Client: This site on aminoglycoside N(6')-acetyltransferase type 1 mixes acidic side chains with arginines and aromatic rings, across helices, strands and loops. How does a binder satisfy both charges at once?

Consultant: Each side chain has to suit its immediate neighbours. The structures here are computed, and every effect on binding is a model's judgment of the interface, not a measurement.

Client: The target sequence is: MIASAPTIRQATPADAAAWAQLRLGLWPDADDPLEELTQSLADAEGAVFLACAADGETVGFAEVRLRHDYVNGTESSPVGFLEGWYVQPQWQGSGVGRALLAAVQAWTRDAGCRELASDSRVEDVQAHAAHRACGFEETERVVYFRMPLEPSA

The starting minibinder, 83 residues long, is: RIYRDLDGEDYNAEVPVYYRENHRYKVQWVDIELDGDGIVPNNQVAERHKDYVLVPVRIKDSKGKEIWVLPKLRLDEDGRIIQ

The two are predicted to dock like this:
Amino acid sequence: MIASAPTIRQATPADAAAWAQLRLGLWPDADDPLEELTQSLADAEGAVFLACAADGETVGFAEVRLRHDYVNGTESSPVGFLEGWYVQPQWQGSGVGRALLAAVQAWTRDAGCRELASDSRVEDVQAHAAHRACGFEETERVVYFRMPLEPSA
Amino acid sequence: RIYRDLDGEDYNAEVPVYYRENHRYKVQWVDIELDGDGIVPNNQVAERHKDYVLVPVRIKDSKGKEIWVLPKLRLDEDGRIIQ
């Protein structure tokens, strides 16, 4: 059986609630005020792409924004920065993730960038593999330290 | 963005400062003072590298909490901020 492939489209401010729900799939602890997401979707310095099934259900998303600062591992400025990239489990392995990334790449290229960057947690080997499979190369790893201090008095 | 005085010297740079909050990067534009050559003075720099400089800044997050952020500002071959 050949199911209709999801279509990819750029989200508009009207999609804030659908985007918020998809973010919970990627980050269960997300706390997304809809007003903030609505404002973000109106901001030309970023984009969100949604994968939409034939029945209108949104089944995946990708978030990208422009970065004008120094981004670790990059050689140009500005760059696109892939912030989120998620496909619901029943659609994984069907090419939806690559289609979302292709939209991100096109948007980033159209914004005048020569690079698309991303990051992931150092222990997330599944994310590392997905990034490499789609053409990313690992550039560097960073370790952070802190020392909590008690007030002296 | 670089502001110049009447003599055309670089004076300030307005730079984007990115910080991650709730799994998204947010940006604030912060003024950084430049010297007469358009260089970030060493007393504002945590680290200086060939192609970027780390400049600690304090900003307020969306909940009003003051945080320290360490933006990396890209440099040209003369050591001036690229915007």

What happens to the binder with K26→R, Y52→L and R74→Y together?

Consultant: Predicted affinity decreases sharply. Originally, K26 forms a salt bridge with target E36, Y52 rests against target Y70, and R74 lies against target Y70 and S77. The mutant has no reliable placement, so its contacts are unknown and no single swap can be blamed.

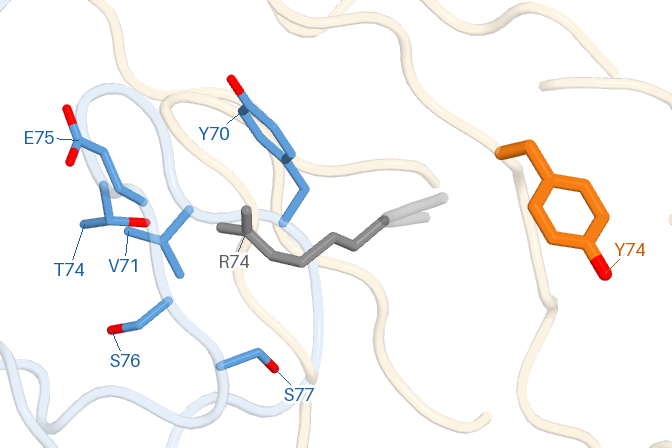
R74→Y near target Y70 and S77, with the old side chain gray, the new one orange and target residues blue. Each close-up shows one of several predicted models, with close polar atoms joined by dashes; a bond that most other predictions lack is treated as absent in the text.

Client: What about Y25→R, in the binder's third strand?

Consultant: It is predicted to bind more tightly. The tyrosine packs against target F81 and E83, with backbone hydrogen bonds to target R65 and E83. Arginine keeps the R65 bond, lies along target R65 and R67, and forms a salt bridge with E83, which binder R20 now also reaches. Pairing with that acid probably outweighs the repulsion from R67. This becomes the running best.

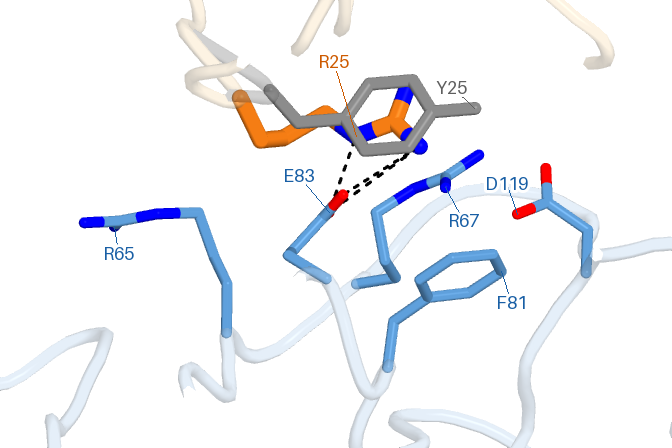
Y25→R among target R65, R67, F81 and E83.

Client: And Y18→F on that design?

Consultant: Predicted affinity is far lower. Y18, in the second strand, packs against target R67 and D69 and hydrogen-bonds to the backbone of target H68. Phenylalanine lacks only the hydroxyl, yet the model cannot settle on a pose, which suggests that this group anchors the ring.

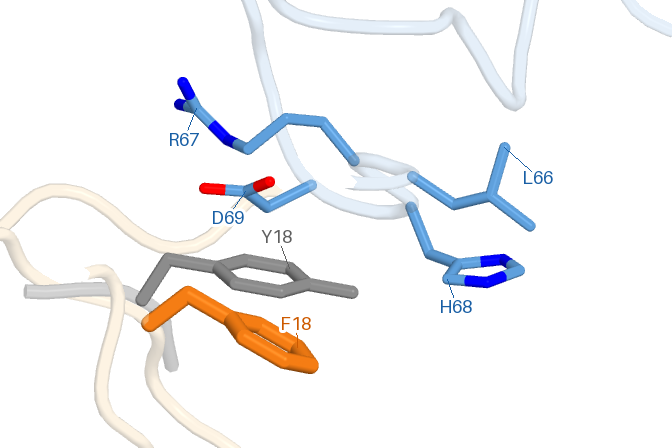
Y18→F beside target R67, H68 and D69.

Client: How do Y18→W, H23→R and Y52→F fare together?

Consultant: The mutant is predicted to bind much more weakly. Besides changing Y18 and Y52, it replaces the loop residue H23, which hydrogen-bonds to target W27 and D29 and packs against W27 and A30. No dependable pose emerges, and the effects cannot be separated.

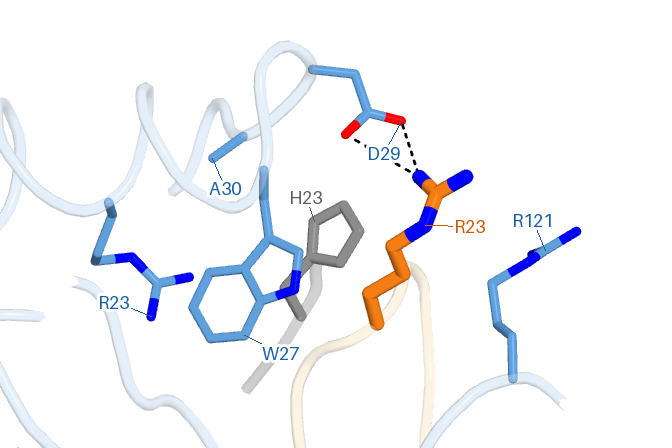
H23→R near target W27, D29 and A30.

Client: Suppose we combine Y18→E, D51→Y and Y52→L.

Consultant: Predicted affinity decreases steeply, and the binder's position is uncertain. D51 only grazes target Y70, but the rings lost at 18 and 52 both pack against the target. Losing Y18 may be enough, though this mutant cannot establish that.

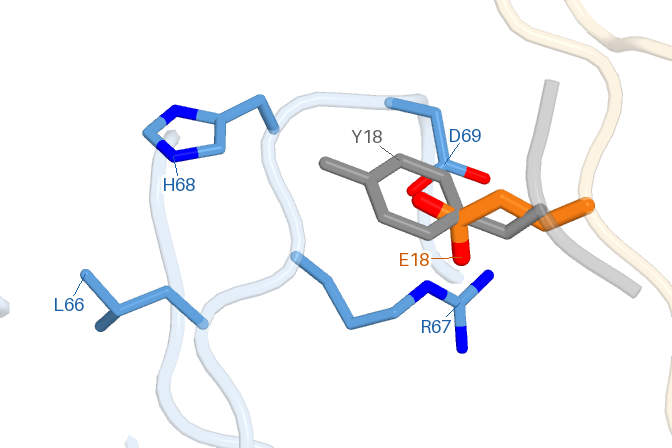
Y18→E beside target R67, H68 and D69.

Client: What does R24→D do?

Consultant: It makes predicted affinity much lower. R24, in the third strand, packs against target R23 and L37 and forms salt bridges with target D32 and E36. There is no trustworthy pose for aspartate, but it is shorter and would presumably repel both acids.

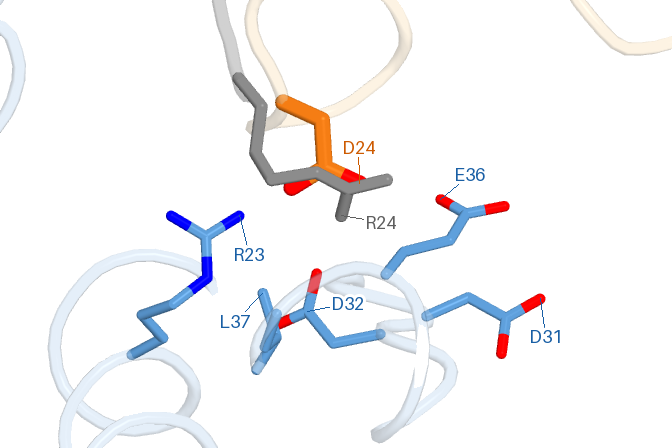
R24→D among target R23, D32, E36 and L37.

Client: And K72→D, in the eighth strand?

Consultant: Predicted affinity decreases. The lysine makes a backbone-to-backbone hydrogen bond with target Y70, packs against that residue and hydrogen-bonds to target N72. Aspartate keeps the Y70 contacts but loses the N72 bond. Its shorter reach or opposite charge could be the cause.

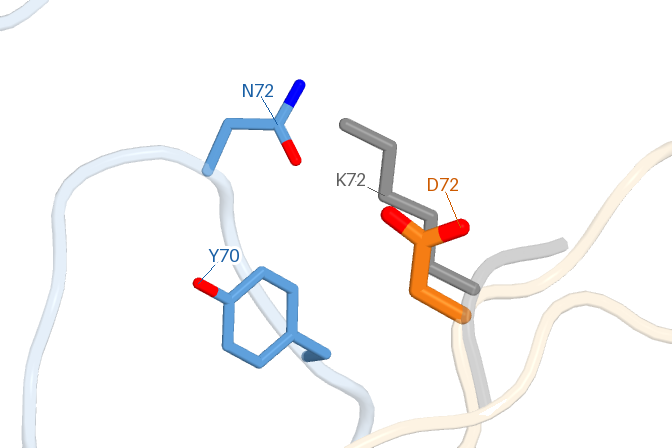
K72→D next to target Y70 and N72.

Client: How about H23→F?

Consultant: That is predicted to bind far more weakly, with no credible pose. Phenylalanine could in principle pack against target W27, but it has no ring nitrogens for hydrogen bonds to W27 and D29. This loop probably needs polarity as well as a ring.

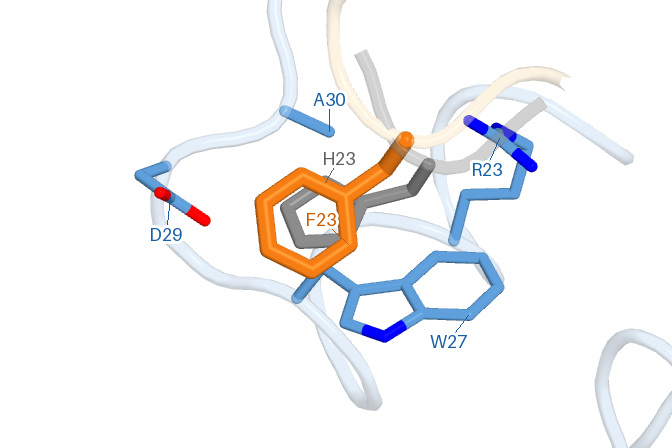
H23→F near target W27, D29 and A30.

Client: What about R74→Y alone?

Consultant: Predicted affinity is lower. From the eighth strand, arginine lies across target D69, Y70 and S77, whereas tyrosine touches only S77. Binder N22 also loses its hydrogen bond to target D32. A long, flexible, positive side chain seems to fit this partly acidic loop better.

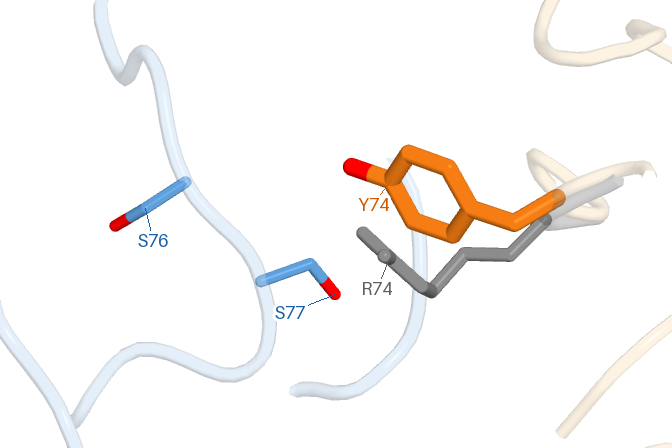
R74→Y beside target S76 and S77.

Client: And R20→K, R24→A and Y52→L together?

Consultant: Predicted affinity decreases greatly, leaving no clear pose. Before the swaps, R20 pairs with target E83 and D119, R24 with target D32 and E36, and Y52 packs against target Y70. Alanine cannot form R24's salt bridges, a plausible but unproven cause.

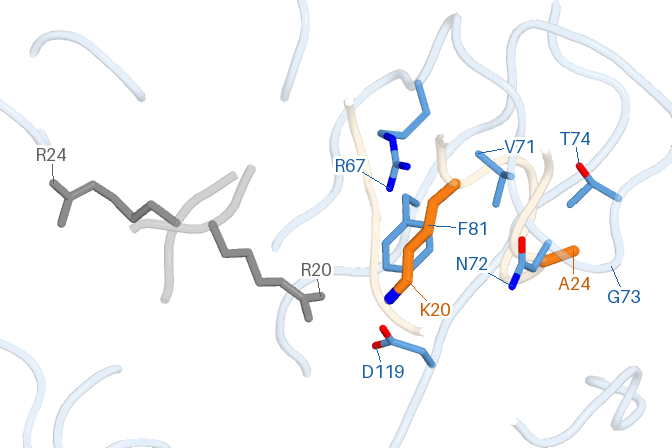
R20→K and R24→A, with target R67, F81 and D119 among the residues drawn.

Client: What does D51→K give?

Consultant: Predicted affinity increases. The aspartate in this loop only brushes target Y70, while lysine packs against it. Its longer chain probably suits the ring better, even though binder N22 loses hydrogen bonds to target D31 and D32. This is now the running best.

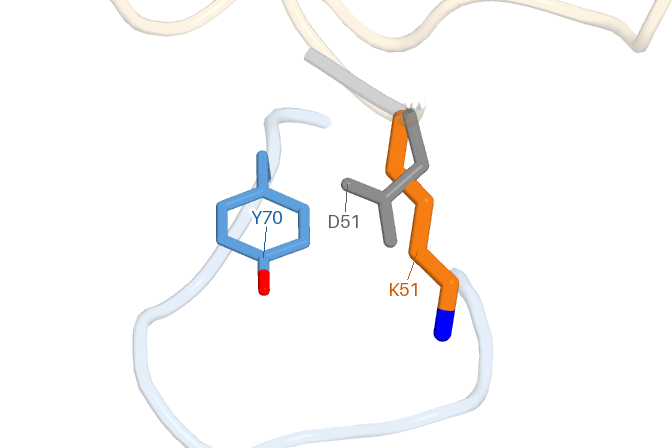
D51→K beside target Y70.

Client: What if R25→E reverses the charge there?

Consultant: The mutant is predicted to bind much more weakly. Glutamate gains a salt bridge with target R67, but it puts a negative charge beside target E83, arginine's former partner. Binder R20 loses its bridge to E83 too. Satisfying that acid appears to matter more than pairing with R67.

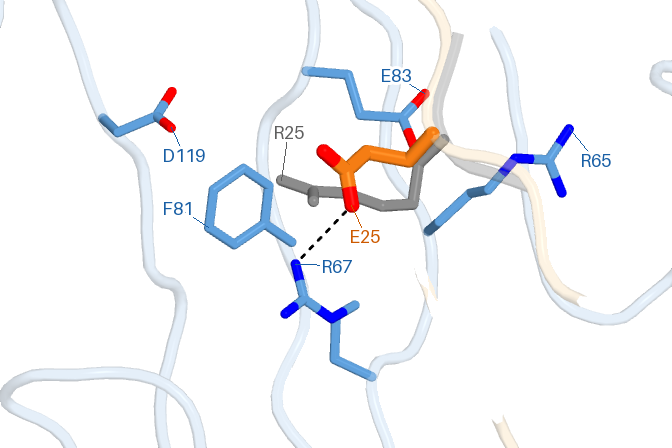
R25→E among target R65, R67 and E83.

Client: How about K26→L, K72→R and Q83→I?

Consultant: Predicted affinity is essentially unchanged. K26 has only a glancing contact with target E36 in the running best, and leucine has no lasting contact. Arginine at 72 reproduces lysine's contacts with target Y70 and N72, and neither residue at binder position 83 engages the target steadily. These swaps are not kept.

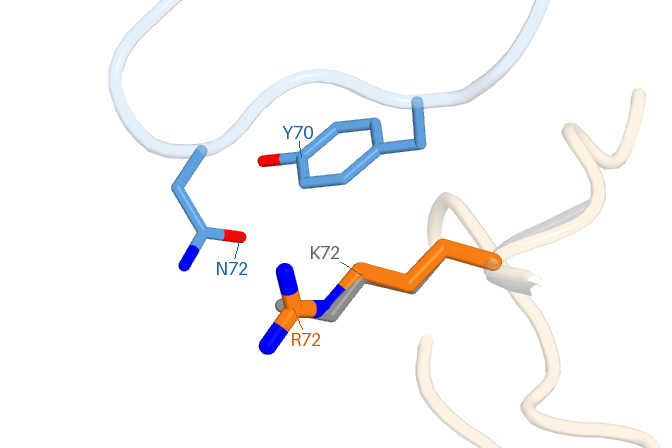
K72→R next to target Y70 and N72.

Client: And R20→K, R58→K and Q83→I?

Consultant: Together they are predicted to bind more tightly. At 20, in the second strand, the salt bridge with target E83 fades to a faint touch, while binder R25 regains a backbone hydrogen bond to target R65. Binder positions 58 and 83 make no steady contact before or after. The R65 bond also returns in the previous mutant without a gain, so the contacts do not explain this result. The swaps enter the running best as a group.

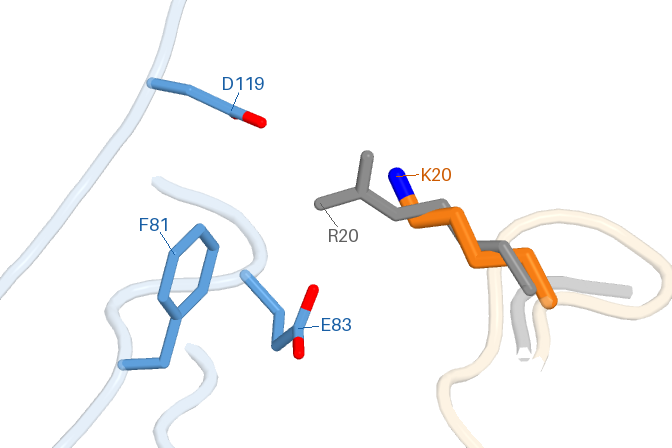
R20→K near target F81, E83 and D119.

Client: What about K20→R, K50→E and K72→R?

Consultant: Predicted affinity is lower. Arginine at 20 restores salt bridges with target E83 and D119. Arginine at 72 keeps the contacts with target Y70 but packs against target N72 instead of hydrogen-bonding to it, and loop position 50 has no steady contact either way. The cause is unresolved, but added salt bridges clearly do not guarantee a predicted gain.

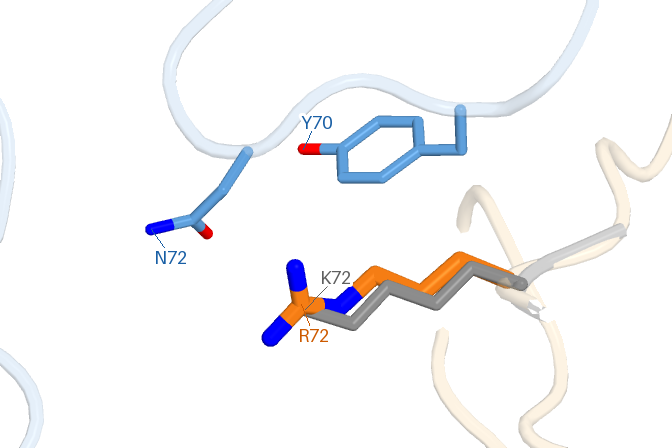
K72→R beside target Y70 and N72.

Client: And K72→N?

Consultant: It is predicted to bind more weakly. Asparagine keeps lysine's contacts with target Y70 and N72 and adds a hydrogen bond to the Y70 backbone, so the contacts offer no explanation. Taken with aspartate, it suggests that length or positive charge matters here.

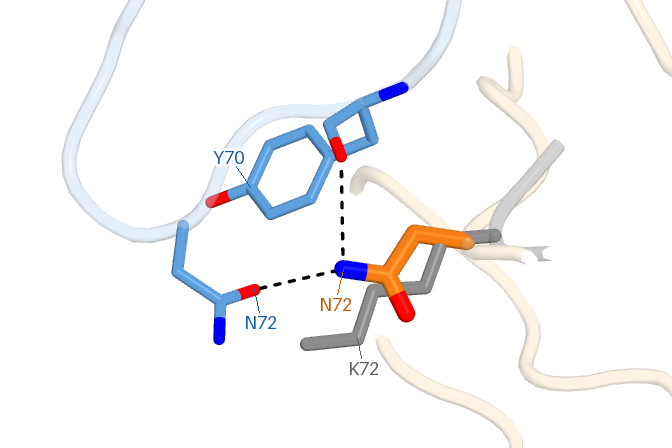
K72→N next to target Y70 and N72.

Client: What does K50→E do alone?

Consultant: Predicted affinity stays about level, and the swap is not kept. Neither side chain has a lasting contact with the target. That points to K20→R, K72→R or the combination as the source of the earlier loss.

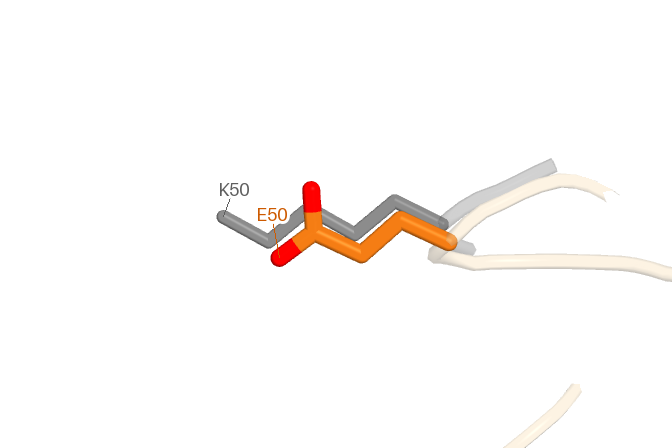
K50→E, with no target residue close enough to be drawn.

Client: Which design is best overall?

Consultant: The one carrying Y25→R, D51→K, R20→K, R58→K and Q83→I. Its predicted affinity is far higher than the starting design's, and its interface is modelled with confidence. Its sequence is: RIYRDLDGEDYNAEVPVYYKENHRRKVQWVDIELDGDGIVPNNQVAERHKKYVLVPVKIKDSKGKEIWVLPKLRLDEDGRIII

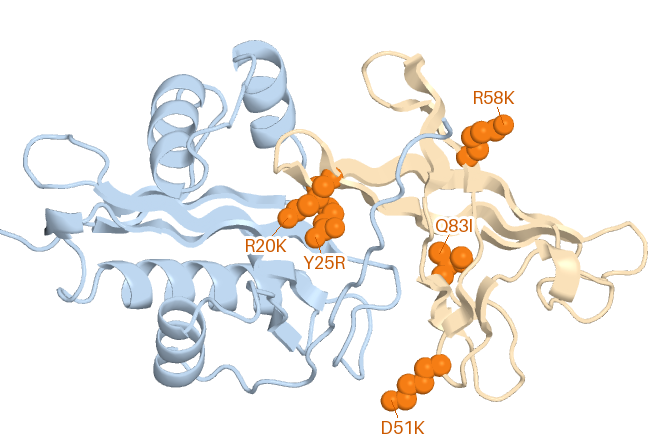
The whole final complex, with the target pale blue, the binder pale orange and side chains that differ from the start as orange spheres.

Client: So what does this target want from a binder?

Consultant: The predictions favor arginines facing its acids: binder R24 toward target D32 and E36, and binder R25 toward target E83, even with target arginines close by. They favor rings that can also hydrogen-bond, with binder Y18 at the target's H68 backbone and binder H23 beside target W27 and D29. Around target Y70, they favor long, positive side chains at binder positions 51, 72 and 74. Binder Y52 packs there too, though it is never changed alone.

They disfavor acids at binder positions 24, 25 and 72, phenylalanine at 18 or 23, asparagine at 72 and tyrosine at 74. In these predictions, the local partner matters more than a charge change as such: reversing it is costly opposite E83, yet makes little difference at binder position 50, away from the target.